Biochemist: The target is a Corynebacterium HNH endonuclease family protein: MQVTNLGICTTRHLLLVQTFGGSSGGCASNNAGGASGERGGVDPYTHQDMDRQNVDIDHIVPLAAAWDLGAYAWPEAQRQEFANDTLRNLVVTDSAVNREKSDATLSEWLPPVDQCAYSARFVRVIGDYGLALAEADARAAREACDI

The starting binder is a nanobody: EVQLQASGGGLVQAGGSLRLSCAASGRSISTLTSAWFRQAPGKEREFVTAILGISGITSYTDSVKGRFTISRDNAKNTVYLEMNSLKPEDTAVYYCATNTGAIGPRDFDPSLFDYWGQGTQVTVSS

Where do they meet?

Structural biologist: All structures and effects here are predictions, with no binding measured. Numbering is sequential along each chain. The site centres on the target's helical Glu100, which hydrogen-bonds with binder Gly53, Ile54 and Ser55 in CDR2. Binder Ile57 rests against target Trp109. In CDR3, Ala102 lies against target Ala96, Arg99 and Glu100, while binder Arg106 forms salt bridges with target Asp103 and Glu108.

Biochemist: What do the binder mutations Leu52→Val, Ile57→Leu and Ile103→Arg do?

Structural biologist: Predicted affinity is far lower. Binder Leu52 originally leans on target Glu100, which binder Ile103 only grazes. This variant cannot be placed reliably, so its contacts offer no explanation.

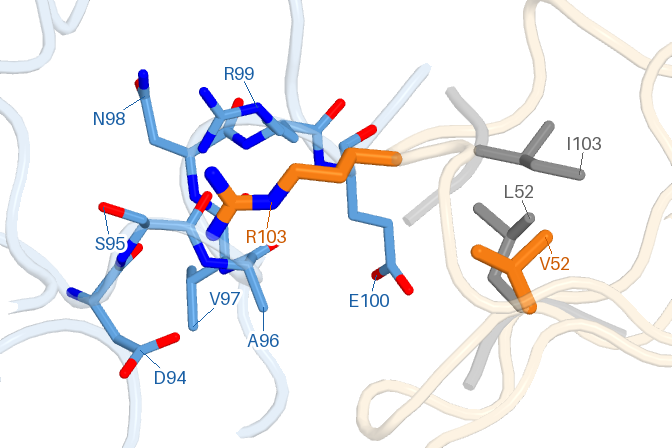
Ile103→Arg and Leu52→Val overlaid on the earlier pose near target Glu100, with old side chains gray, new ones orange and target residues blue. Each close-up shows one of several predicted models, with close polar atoms joined by dashes; the text goes by what most predictions agree on, which may be fewer bonds.

Biochemist: And Ala102→Pro, Asp107→Asn and Leu112→Asn in CDR3?

Structural biologist: Predicted affinity is essentially unchanged, so the start remains the current lead. Proline meets the same target residues as alanine, and the other positions make no lasting contact.

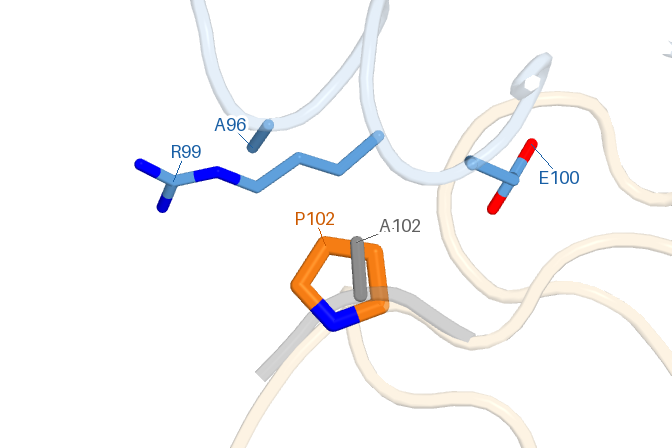
Ala102→Pro beside target Ala96, Arg99 and Glu100.

Biochemist: What about Ile54→Pro with Ile103→Val?

Structural biologist: Expected affinity is much lower, with no dependable pose. Binder Ile54 nestles among target Ala96, Val97 and Pro112, its backbone bonding to target Glu100. Proline lacks a backbone NH and might disrupt that, though the mutations aren't separated.

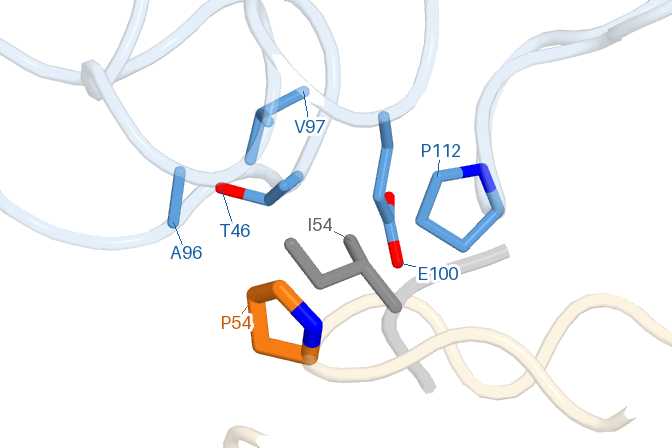
Ile54→Pro near target Ala96, Val97, Glu100 and Pro112.

Biochemist: Leu52→Phe, Ser55→His and Ile103→Leu?

Structural biologist: These give far lower predicted affinity and an uncertain placement. Binder Ser55 loses the hydroxyl that bonds to target Glu100, and the new rings may crowd that spot.

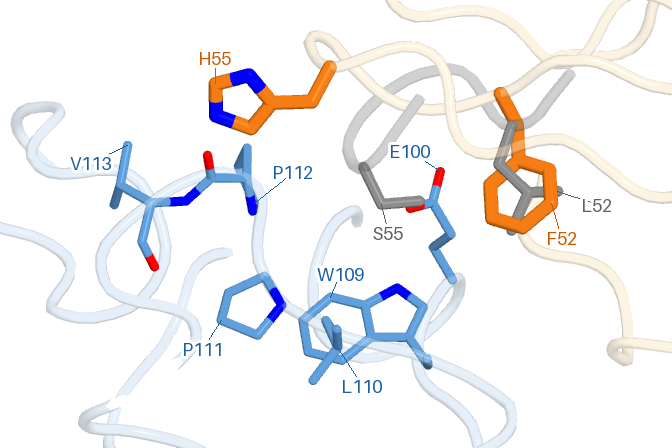
Ser55→His and Leu52→Phe overlaid on the earlier pose near target Glu100 and Trp109.

Biochemist: How about Thr33→Arg in CDR1, with Ser55→Thr and Arg106→Trp?

Structural biologist: Modelled affinity is far lower, and no clear complex emerges. Tryptophan cannot replace arginine's salt bridges to target Asp103 and Glu108, which plausibly contributes.

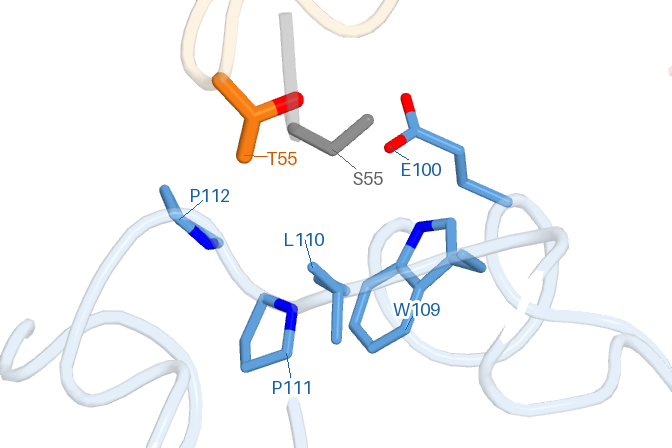
Ser55→Thr overlaid on the earlier pose near target Glu100 and Trp109.

Biochemist: Thr33→Ser with Pro105→Arg?

Structural biologist: Predicted affinity is lower. Serine just brushes target Glu100. Arginine gains a salt bridge to target Glu108 but gives up proline's contact with target Ala104. Perhaps the ring's fit or stiffness is worth more than the charge.

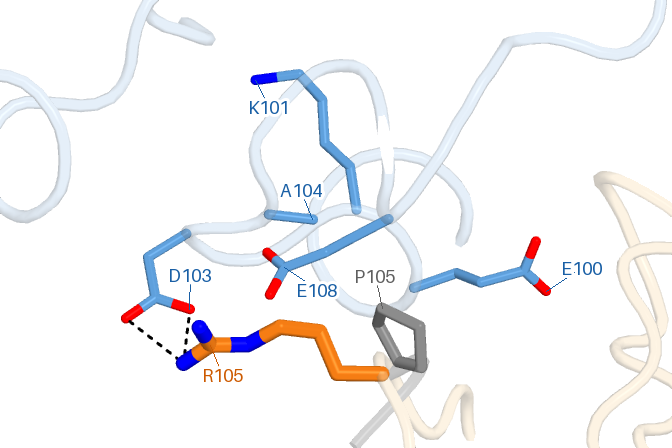
Pro105→Arg near target Ala104 and Glu108.

Biochemist: What about Ile57→Phe with Thr58→Pro?

Structural biologist: Predicted affinity is higher, and both mutations enter the current lead. Where isoleucine reaches only target Trp109, phenylalanine spans target Ser107, Glu108, Trp109 and Leu110. Its broad ring probably buries more surface. Position 58 stays off the target, though proline could help by stiffening CDR2.

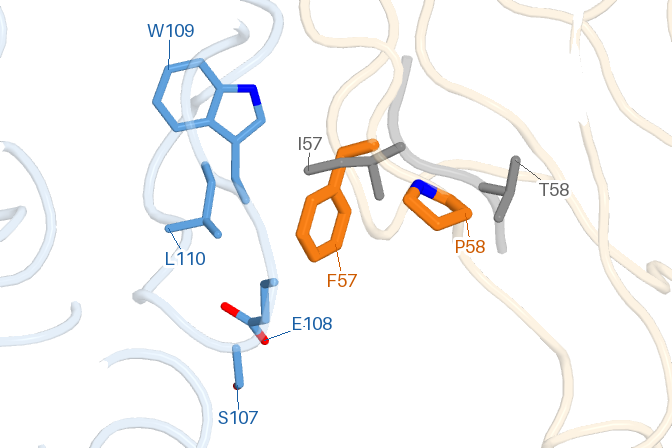
Ile57→Phe and Thr58→Pro with target Ser107 through Leu110.

Biochemist: On that background, Ala102→Pro with Asp107→Tyr?

Structural biologist: The pair has much lower predicted affinity. Binder Ala102 now rests on target Arg99, whereas proline shifts to target Ala96 and Glu100. Binder position 107 makes no steady contact either way. These small changes don't explain so large a loss.

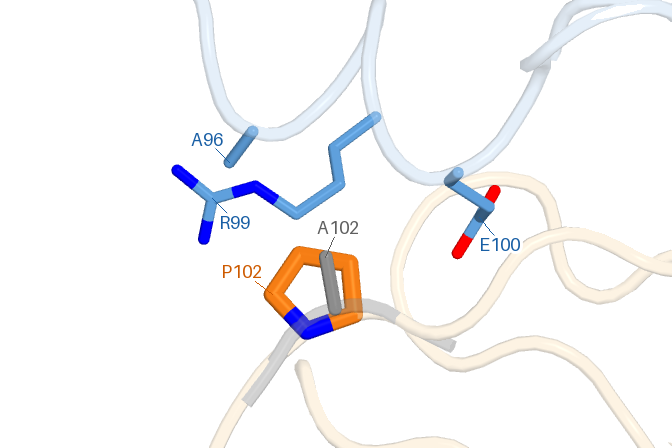
Ala102→Pro near target Ala96, Arg99 and Glu100.

Biochemist: And Ala102→Pro with Leu52→Ile?

Structural biologist: Computed affinity is lower. Proline hardly reaches target Arg99. Isoleucine still touches target Glu100, but binder Gly53 and Ser55 each lose hydrogen bonding to that glutamate, with Ser55 gaining a bond to target Trp109. Branching near the backbone may distort CDR2.

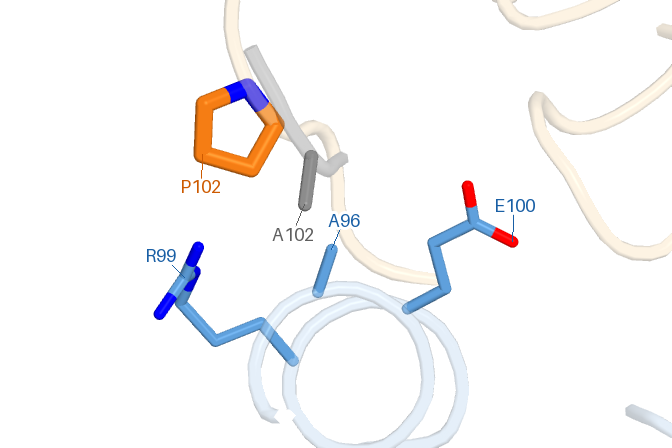
Ala102→Pro with target Ala96, Arg99 and Glu100.

Biochemist: Phe57→Glu, Ala102→Leu and Pro105→Asp?

Structural biologist: Predicted affinity is far lower, without a trustworthy pose. The aromatic contact is removed, and both new carboxylates would sit near target Glu108, possibly repelling it.

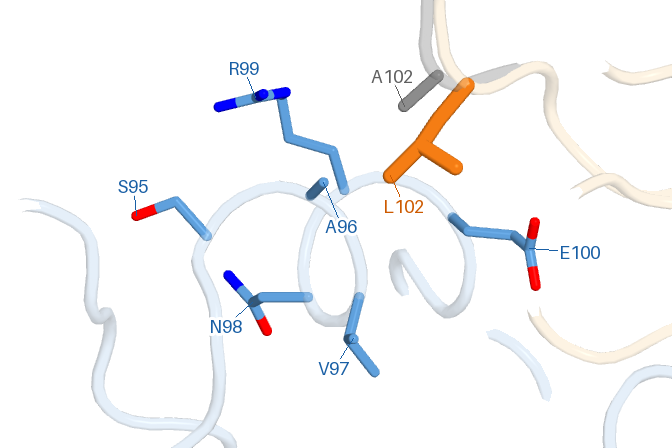
Ala102→Leu overlaid on the earlier pose near target Ala96, Arg99 and Glu100.

Biochemist: What of Leu52→Ile, Phe57→Leu and Pro105→Ser?

Structural biologist: Much lower affinity is predicted, and the binding mode is unresolved. Leucine may cover the patch around target Trp109 less well than phenylalanine, while serine may loosen CDR3.

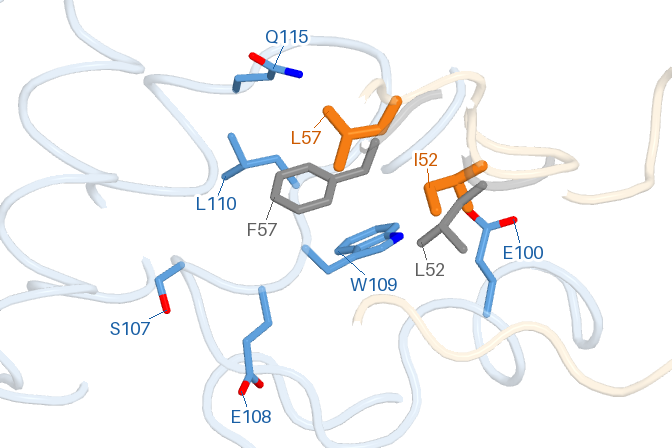
Phe57→Leu and Leu52→Ile near target Glu100 and Trp109.

Biochemist: Asn99→Ala, Ala102→Pro and Asp109→Tyr?

Structural biologist: This variant has higher predicted affinity and becomes the current lead. Proline keeps alanine's contact with target Arg99 and adds target Ala96. The other positions make no steady contact before or after. Given proline's mixed results, they may matter by shaping CDR3.

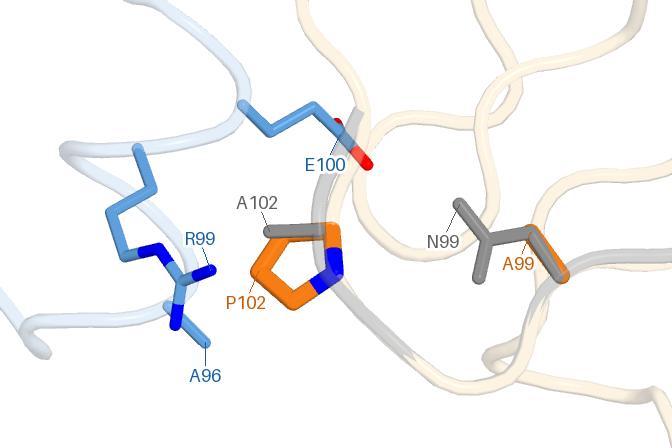
Ala102→Pro and Asn99→Ala with target Ala96, Arg99 and Glu100.

Biochemist: How do Leu52→Met, Pro102→Phe and Arg106→Tyr fare?

Structural biologist: Expected affinity is far lower. Methionine still meets target Glu100, but phenylalanine loses target Ala96, and binder Pro105 slips off target Glu108. Tyrosine touches that glutamate and hydrogen-bonds to the target's Ala104 backbone, probably a poor exchange for arginine's salt bridges.

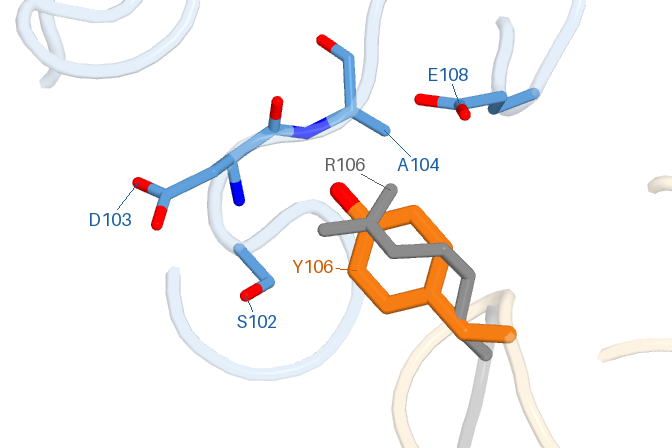
Arg106→Tyr near target Asp103, Ala104 and Glu108.

Biochemist: Thr33→Ile, Ile54→Gly and Phe57→Tyr?

Structural biologist: Predicted affinity ends up much lower, with no settled placement. Glycine removes the side chain covering target Ala96 and Val97, a likely cost, although the other mutations may share the blame.

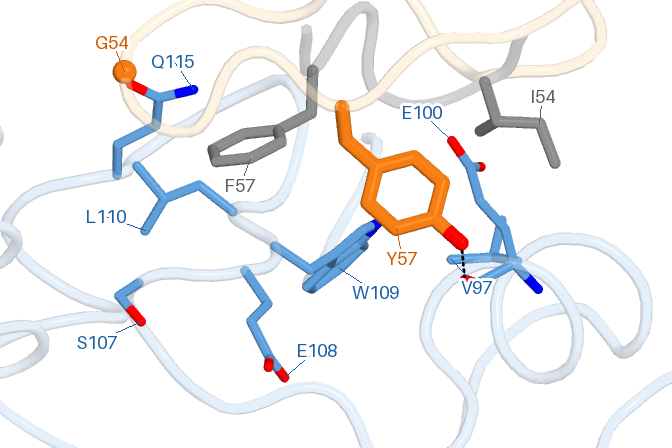
Phe57→Tyr and Ile54→Gly near target Val97, Glu100 and Trp109.

Biochemist: Ser55→Thr, Phe57→Trp and Gly104→Asn?

Structural biologist: Modelled affinity is far lower, despite new hydrogen bonds: threonine to target Trp109, tryptophan to the target's Glu108 backbone, and asparagine to target Ser102. Meanwhile binder positions 57, 102 and 105 lose their packing against target Ser107, Ala96 and Glu108, respectively. The added bulk may spoil the overall fit.

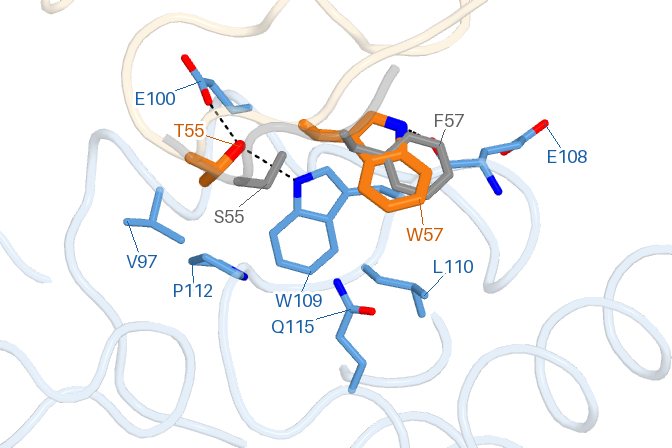
Ser55→Thr and Phe57→Trp near target Glu100, Glu108 and Trp109.

Biochemist: What about Leu52→Gly, Gly101→Glu and Asp107→Tyr?

Structural biologist: Predicted affinity is higher, and all three carry forward. Glycine largely gives up leucine's contact with target Glu100, but previously idle positions engage: glutamate forms a salt bridge with target Arg99, and tyrosine lies against target Asp103 and hydrogen-bonds to it. Binder Pro102 also gains target Glu100, and binder Pro105 gains target Ala104. The same tyrosine makes no steady contact in an earlier variant, so its value probably depends on its neighbours.

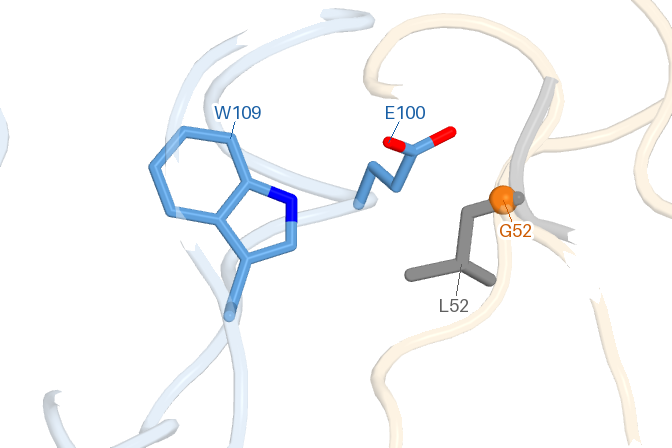
Leu52→Gly near target Glu100 and Trp109.

Biochemist: Which design is best overall?

Structural biologist: That variant, with a confidently modelled interface and far higher predicted affinity than the start: EVQLQASGGGLVQAGGSLRLSCAASGRSISTLTSAWFRQAPGKEREFVTAIGGISGFPSYTDSVKGRFTISRDNAKNTVYLEMNSLKPEDTAVYYCATATEPIGPRYFYPSLFDYWGQGTQVTVSS

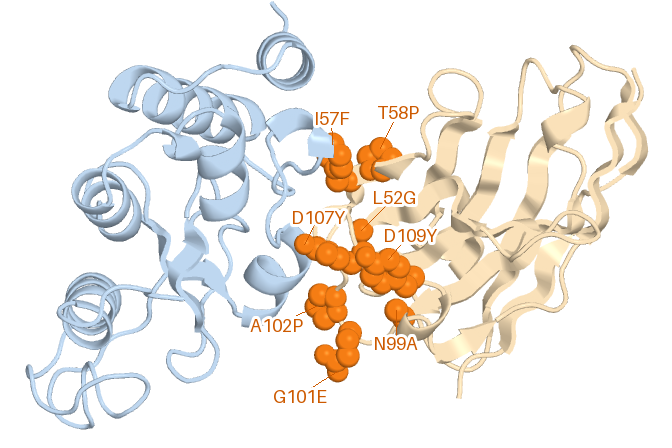
The final complex, target pale blue and binder pale orange, with side chains differing from the start as orange spheres.

Biochemist: So what does this target want from a binder?

Structural biologist: The predictions favor a CDR2 that holds target Glu100 through the backbone of Gly53, Ile54 and Ser55, with a hydrophobic side chain at 54 and a small hydroxyl at 55. Binder position 57 does best with phenylalanine across target Ser107 through Leu110.

In CDR3, they favor complementary charges: binder Glu101 for target Arg99, and binder Arg106 for target Asp103 and Glu108. Compact prolines at binder 102 and 105 and tyrosine at 107 complete the surface.

They disfavor variants that add bulk at binder 55, put valine or isoleucine at 52, replace Ile54 or Arg106, or bring acids near target Glu108. Because the mutations come in groups, these preferences are inferences from combinations.